Researcher: How does this 87-residue minibinder sit on its target, enoyl-CoA hydratase?

Target: MRIFNNVRELKAAVGEHLGYTEWRRITQERVNLFADATDDHQWIHVDVDKAKEGPFGGTIAHGYLSLSLLPSFMTELVRVDGLAMGINYGLNKVRFPAPVPVGALIRAGAELVDVKGTPSGYLSNMRLTIEAEGQKRPVCIAETLSLYVPVPDESS

Starting design: GKFEEAKELLKEIEGALERAIKKNKTPAGLAALKAVRATRKEYPHGIDDLDARLLIMVLYYVAPGNEELMNLTNSFSDVIEAIIAAR

The predicted pose of the binder on its target:
């Protein structure tokens, strides 16, 4: 985990790679829970027997499951102190270059692409790359935008 | 015009935040007030679309439980989106 004592330290680290999370296994149980939560029960995700004969040789996780793990990966990778608020503003570009086979180990790496000062705080752009163990192509590449609003200076 | 409406709403929002802070001083409330003041200072004649939307996001973060601030934030958001849609 990278710990930045304030937004100025964060901005000074623009261009750095912030490291990697631990590996996490993507289980069929988790995929089935996500299918239930999102109403996406496409056979490639949930029908183990049919998927064995399918194009991936087994079930795959939803691309959006990988994307939905980003906040959890971010919490493992980075903490920014001295904030009144940390707001998930959104995403720029998101891509899913390769599938996530059920049973795969995945992890995220993060690059701090930019930190832009605004009247409301500091808008951070982090590029997260989620990889599956043993697979050359990443399973998700996402630029996540966080608005870091520092605690106002109360001292004179 | 629409921008003049936005400026007037920001002035009202600033007042609402000042009143809220007098009742209950919080770091989030102080940060929102600072953001409104900085936005008004930086954009006397127009407002950047992204900066306006970021400010609206901050305001929605602190508006729950404050009906006056929520109503003003909704109005400001409507005016900003109208300005952006007109481009």
């Amino acid at each position: 985990m990278r710990i930045f004592n304030n937004v100025r330290e964060l901005k000074a680290a623009v261009g750095e790679h912030l490291g990697y999370t631990e590996w996490r296994r993507i289980t069929q149980e988790r995929v089935n829970l996500f299918a239930d939560a999102t109403d996406d029960h496409q056979w490639i995700h949930v029908d183990v027997d049919k998927a064995k004969e399918g194009p991936f040789g087994g079930t795959i996780a939803h691309g959006y499951l990988s994307l939905s793990l980003l906040p959890s990966f971010m919490t493992e990778l980075v903490r920014v102190d001295g904030l009144a608020m940390g707001i998930n503003y959104g995403l720029n570009k998101v891509r899913f270059p390769a599938p996530v086979p059920v049973g795969a180990l995945i992890r995220a790496g993060a690059e701090l692409v930019d930190v832009k000062g605004t009247p409301s705080g500091y808008l951070s752009n982090m590029r997260l790359t989620i990889e599956a163990e043993g697979q050359k192509r990443p399973v998700c590449i996402a630029e996540t935008l966080s608005l870091y609003v520092p605690v106002p200076d109360e001292s004179s | 015009g629409k921008f003049e409406e936005a400026k007037e709403l920001l002035k009202e929002i600033e007042g609402a935040l000042e009143r809220a802070i007098k009742k209950n001083k919080t770091p989030a409330g102080l940060a929102a007030l600072k953001a409104v003041r900085a936005t008004r200072k930086e954009y006397p004649h127009g407002i950047d679309d992204l900066d306006a939307r970021l400010l609206i996001m901050v305001l929605y973060y602190v508006a729950p439980g404050n009906e006056e601030l929520m109503n003003l934030t909704n109005s400001f958001s409507d005016v900003i989106e109208a300005i952006i849609a007109a481009r």

Modeller: Every structure and binding outcome here is computed, not measured. On the binder's second helix, Ala28 meets target Met85; Leu30, Ala31 and Lys34 gather around target Pro152; and Ala35 and Ala38 face target Ser120 and Pro119, respectively.

On its third helix, Leu50, Leu54 and Met57 cover a largely nonpolar patch formed by target Ile87, Tyr89, Thr118, Leu123 and Leu147. Binder Asp51 rests against target Pro119, while binder Val58, Tyr61 and Val62 lie against target Met85.

Researcher: Is the A82E variant a stronger or weaker binder than the start?

Modeller: Neither; it is predicted to bind equivalently. This fourth-helix position makes no lasting target contact as alanine or glutamate. The start remains the running best.

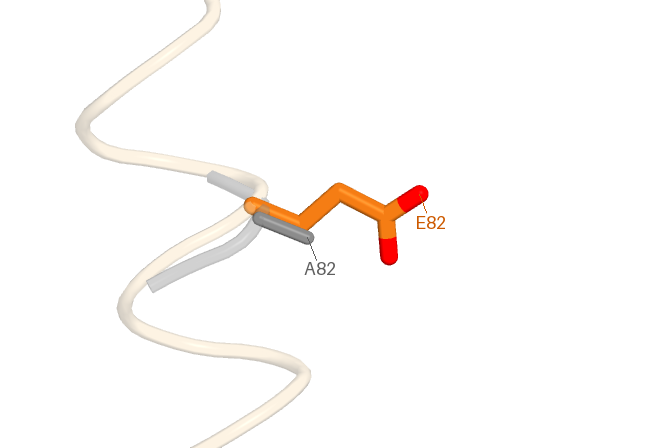
A82E, with the old side chain gray and the new orange; target residues, blue elsewhere, are too distant to appear. These views use one predicted model apiece and draw its polar contacts as dashes; some don't hold up in repeat predictions, and the text doesn't count them.

Researcher: How do K25R, V58K and Y61L together affect the favourability of binding?

Modeller: It falls sharply in the prediction. Binder Val58 and Tyr61 originally cover target Met85, with binder Lys25 outside the interface, but the variant cannot be placed reliably. Burying lysine's charge may be costly, though no swap is isolated.

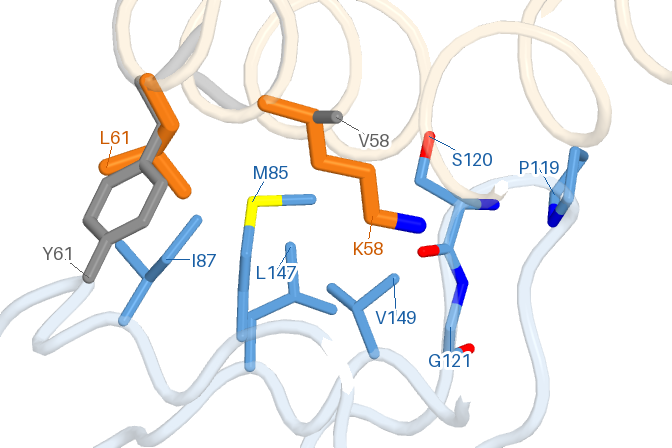
V58K and Y61L laid onto the earlier pose, near target Met85, Ile87 and Val149.

Researcher: Does the variant with A38I, R53M and L55V bind better or worse than the running best?

Modeller: Far worse, by prediction. Binder Ile38 still meets target Pro119, position 53 stops grazing target Tyr89, and position 55 still skims target Ser120. Binder Ile47 gains target Pro119, but binder Ala28, Leu54 and Met57 lose target Met85, Leu123 and Ile87, respectively, suggesting a shifted fit.

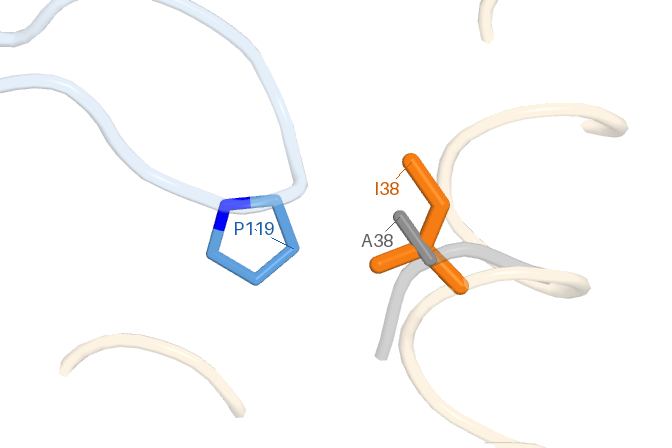
A38I beside target Pro119.

Researcher: What is the verdict on A31V?

Modeller: Strongly unfavourable for predicted binding. Alanine touches only target Pro152, whereas valine also reaches Ala84, Val149 and Val151. However, binder Ala28, Tyr61 and Val62 all lose target Met85, so the added bulk may wedge the surfaces apart.

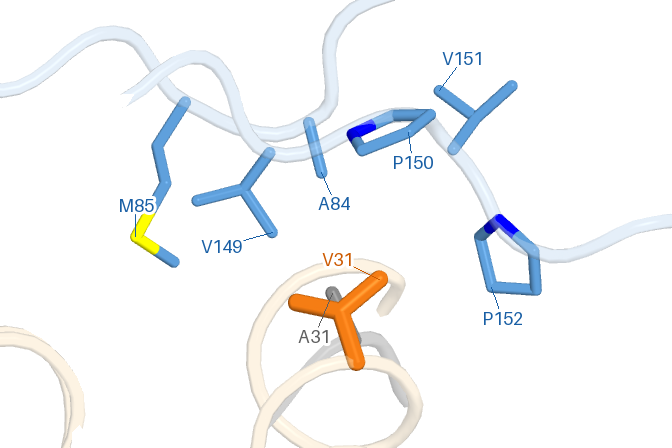
A31V among target Ala84, Met85, Val149, Val151 and Pro152.

Researcher: Is Y43N a favourable change?

Modeller: Yes, predicted binding improves, and this becomes the running best. Neither side chain at this loop position steadily touches the target. Neighbouring binder Glu42 gains target Pro119, while binder Ala28 and Val62 leave target Met85. The benefit appears indirect, perhaps through resettling the second helix's end.

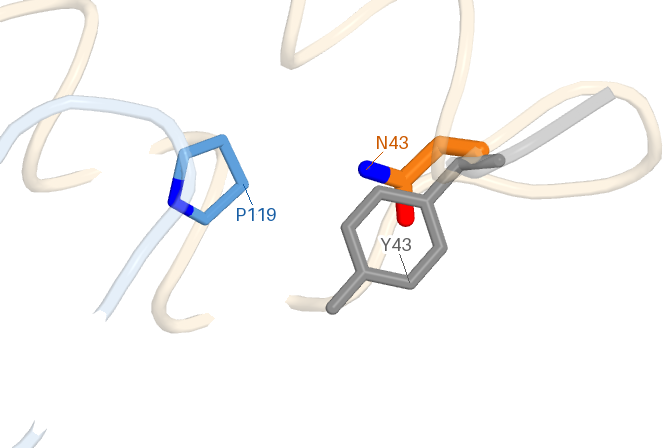
Y43N with target Pro119.

Researcher: With Y43N carried forward, do G15K, A20L and L30K make a stronger or weaker binder?

Modeller: A weaker one, as modelled. The first-helix positions 15 and 20 stay off the interface, and binder Lys30 meets target Pro152 as leucine does. Lysine may suit that nonpolar ring less well, but the contacts don't identify a cause.

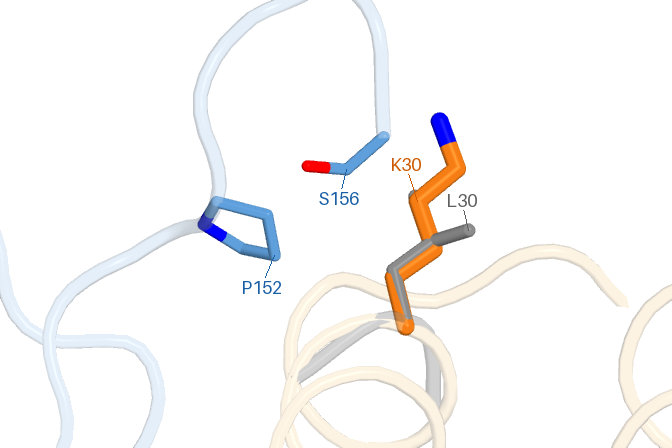
L30K near target Pro152 and Ser156.

Researcher: What happens to the favourability of binding with K34W, R53V and Y61I?

Modeller: It is predicted to go down. Binder Trp34 turns a glancing touch on target Pro152 into a fuller contact, and position 53 still brushes target Tyr89. Binder Ile61 keeps target Met85 and Ile87. Losing the aromatic ring there could matter, though the swaps cannot be separated.

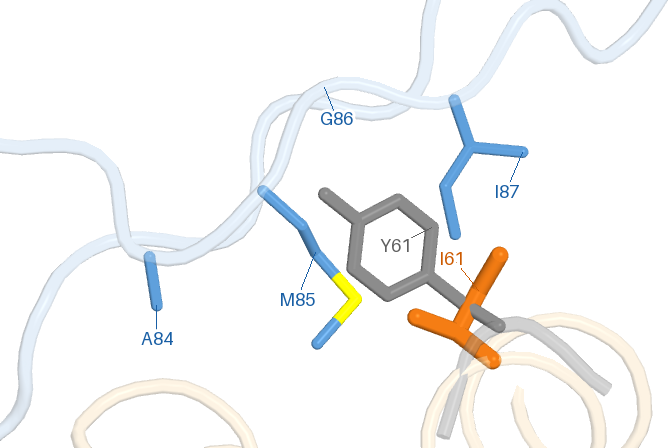
Y61I beside target Met85 and Ile87.

Researcher: If I order the variant with A35I, T39Y and L50Y, should I expect better or worse binding?

Modeller: Expect much worse. Binder Ile35 stays on target Ser120, and binder Tyr39, where threonine only grazes, lies against target Pro119 and hydrogen-bonds to Ser120. Binder Ala28 and Val62 also regain target Met85.

However, binder Tyr50 gives up leucine's contact with target Tyr89 and scarcely reaches Leu123. Binder Leu54 loses target Leu123, and binder Ala38 and Glu42 lose target Pro119. The combined bulk may lift the binder off this patch.

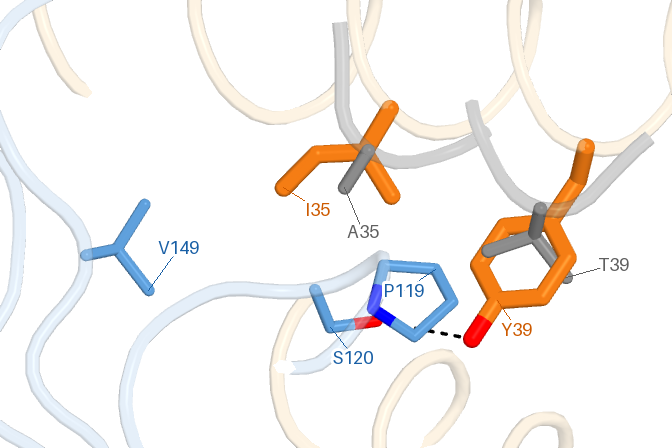
A35I and T39Y near target Pro119, Ser120 and Val149.

Researcher: How would you judge V58M?

Modeller: Unfavourable; predicted binding drops steeply. Methionine keeps valine's contact with target Met85 and adds Ser120 and Val149, while binder Met57 gains target Leu147. Yet binder Tyr61 loses target Met85, suggesting that the longer chain crowds the site.

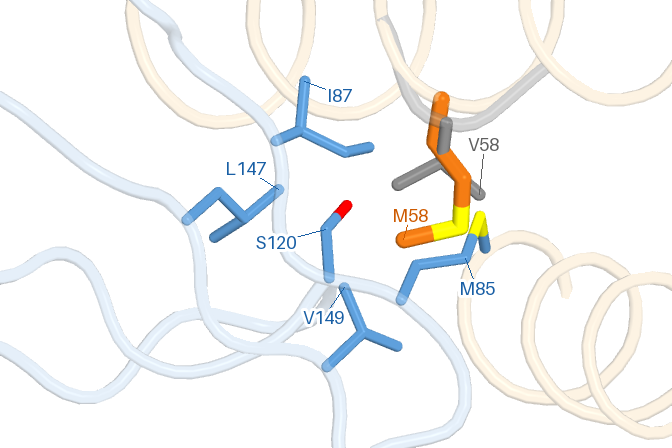
V58M among target Met85, Ser120, Leu147 and Val149.

Researcher: Are A35L, E42R and L54T favourable together?

Modeller: No, predicted binding is far weaker, and no dependable pose emerges. In the running best, binder Ala35 and Glu42 touch target Ser120 and Pro119, while binder Leu54 nestles among target Tyr89, Thr118, Leu123 and Leu147. Small, polar threonine plausibly fills that space poorly, though the other swaps may contribute.

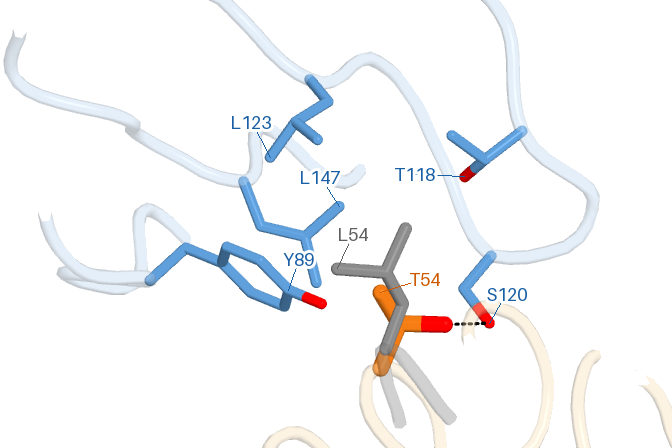
L54T with target Tyr89, Thr118, Leu123 and Leu147.

Researcher: Is the R87K variant stronger or weaker than the running best?

Modeller: Neither; computed binding is about equal, so the swap is not kept. The binder's terminal residue remains positively charged and has no stable target contact either way.

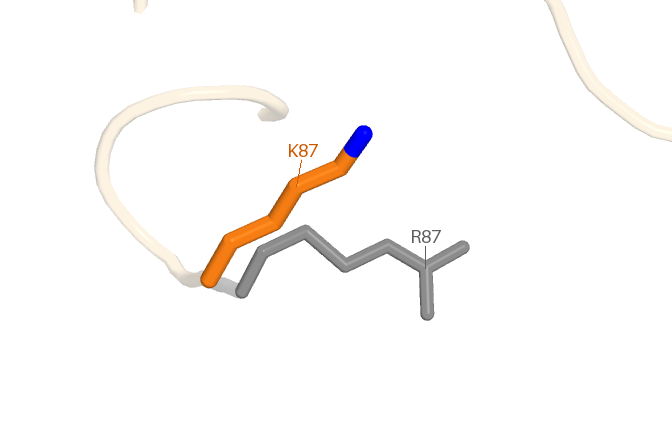
R87K, with no target residue near enough to draw.

Researcher: How does D51V affect the favourability of binding?

Modeller: It drops greatly in the prediction. Valine meets target Pro119 just as aspartate does, but binder Glu42 loses that proline. Aspartate's charge or shape may help position the helices, although the contacts alone hardly explain so large a loss.

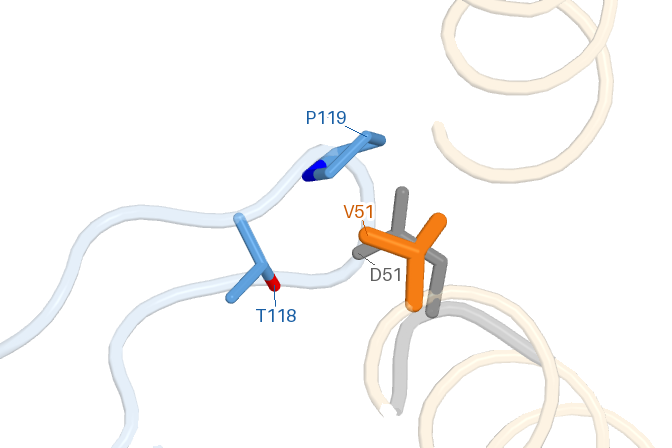
D51V beside target Thr118 and Pro119.

Researcher: Would the variant with E18K, M57A and Y61F bind better or worse?

Modeller: Better, by prediction, making it the running best. Binder position 18 stays off the interface. Binder Met57 lies against target Ile87 and Tyr89, which alanine only brushes. Binder Phe61 retains target Met85 and Ile87 without tyrosine's hydroxyl. A plain aromatic ring may suit those nonpolar partners, but no single swap can take the credit.

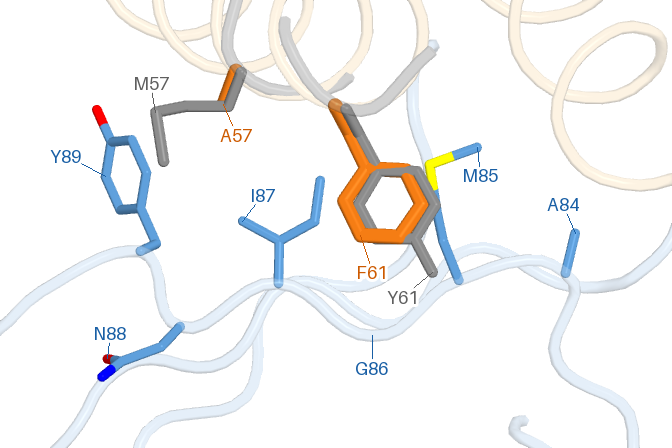
Y61F and M57A near target Met85, Ile87 and Tyr89.

Researcher: With those swaps kept, what is the verdict on V58W?

Modeller: Very unfavourable for modelled binding. Tryptophan extends valine's reach from target Met85 to Ile87 and Val149, and binder Lys25 gains a salt bridge with target Glu154. As with methionine, the likely problem is too much bulk for the space.

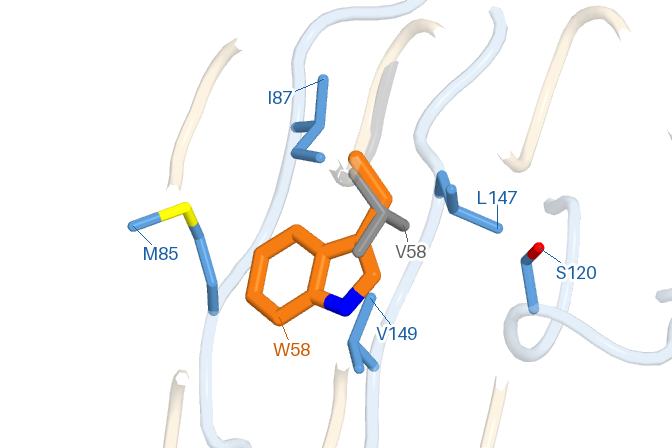
V58W among target Met85, Ile87 and Val149.

Researcher: Is A31I a favourable swap?

Modeller: No, predicted binding falls a long way. Isoleucine keeps alanine's contact with target Pro152 and adds Ala84 and Met85, but binder Val58 loses target Met85. This echoes A31V and suggests little room for a branched side chain.

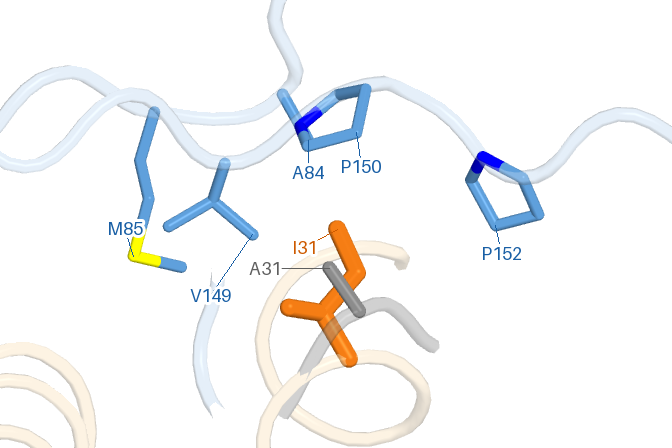
A31I near target Ala84, Met85 and Pro152.

Researcher: Which design is best overall?

Modeller: The one carrying E18K, Y43N, M57A and Y61F. It is predicted to bind far better than the start, with a confidently modelled interface.

Final design: GKFEEAKELLKEIEGALKRAIKKNKTPAGLAALKAVRATRKENPHGIDDLDARLLIAVLYFVAPGNEELMNLTNSFSDVIEAIIAAR

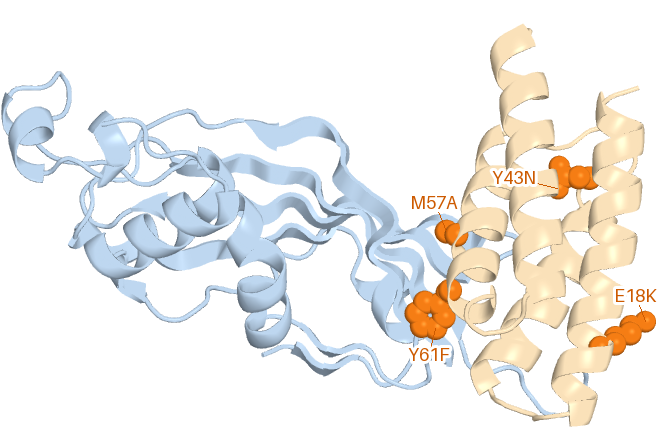
The final complex, with the target pale blue, the binder pale orange and side chains that differ from the start as orange spheres.

Researcher: What does this target want from a binder?

Modeller: The predictions favour closely fitted nonpolar side chains over its strands. Binder Leu54 sits among target Tyr89, Thr118, Leu123 and Leu147, with binder Leu50 against target Lys116 and Leu123. Compact binder Val58 meets target Met85, and aromatic binder Phe61 spans target Met85 and Ile87.

Against the target's loops, they favour small residues flanked by longer ones. Binder Leu30 and Ala31 meet target Pro152, binder Ala35 meets target Ser120, and binder Ala38, Glu42 and Asp51 surround target Pro119. Nearby, binder position 43 does better with asparagine than tyrosine.

They argue against enlarging binder Ala31 or Val58, or replacing Asp51 with valine. Bulk at 35, 38 or 50 and polarity at 54 or 58 also look risky, though only from combined swaps. On this surface, preserving the fit appears to matter more than reaching additional residues.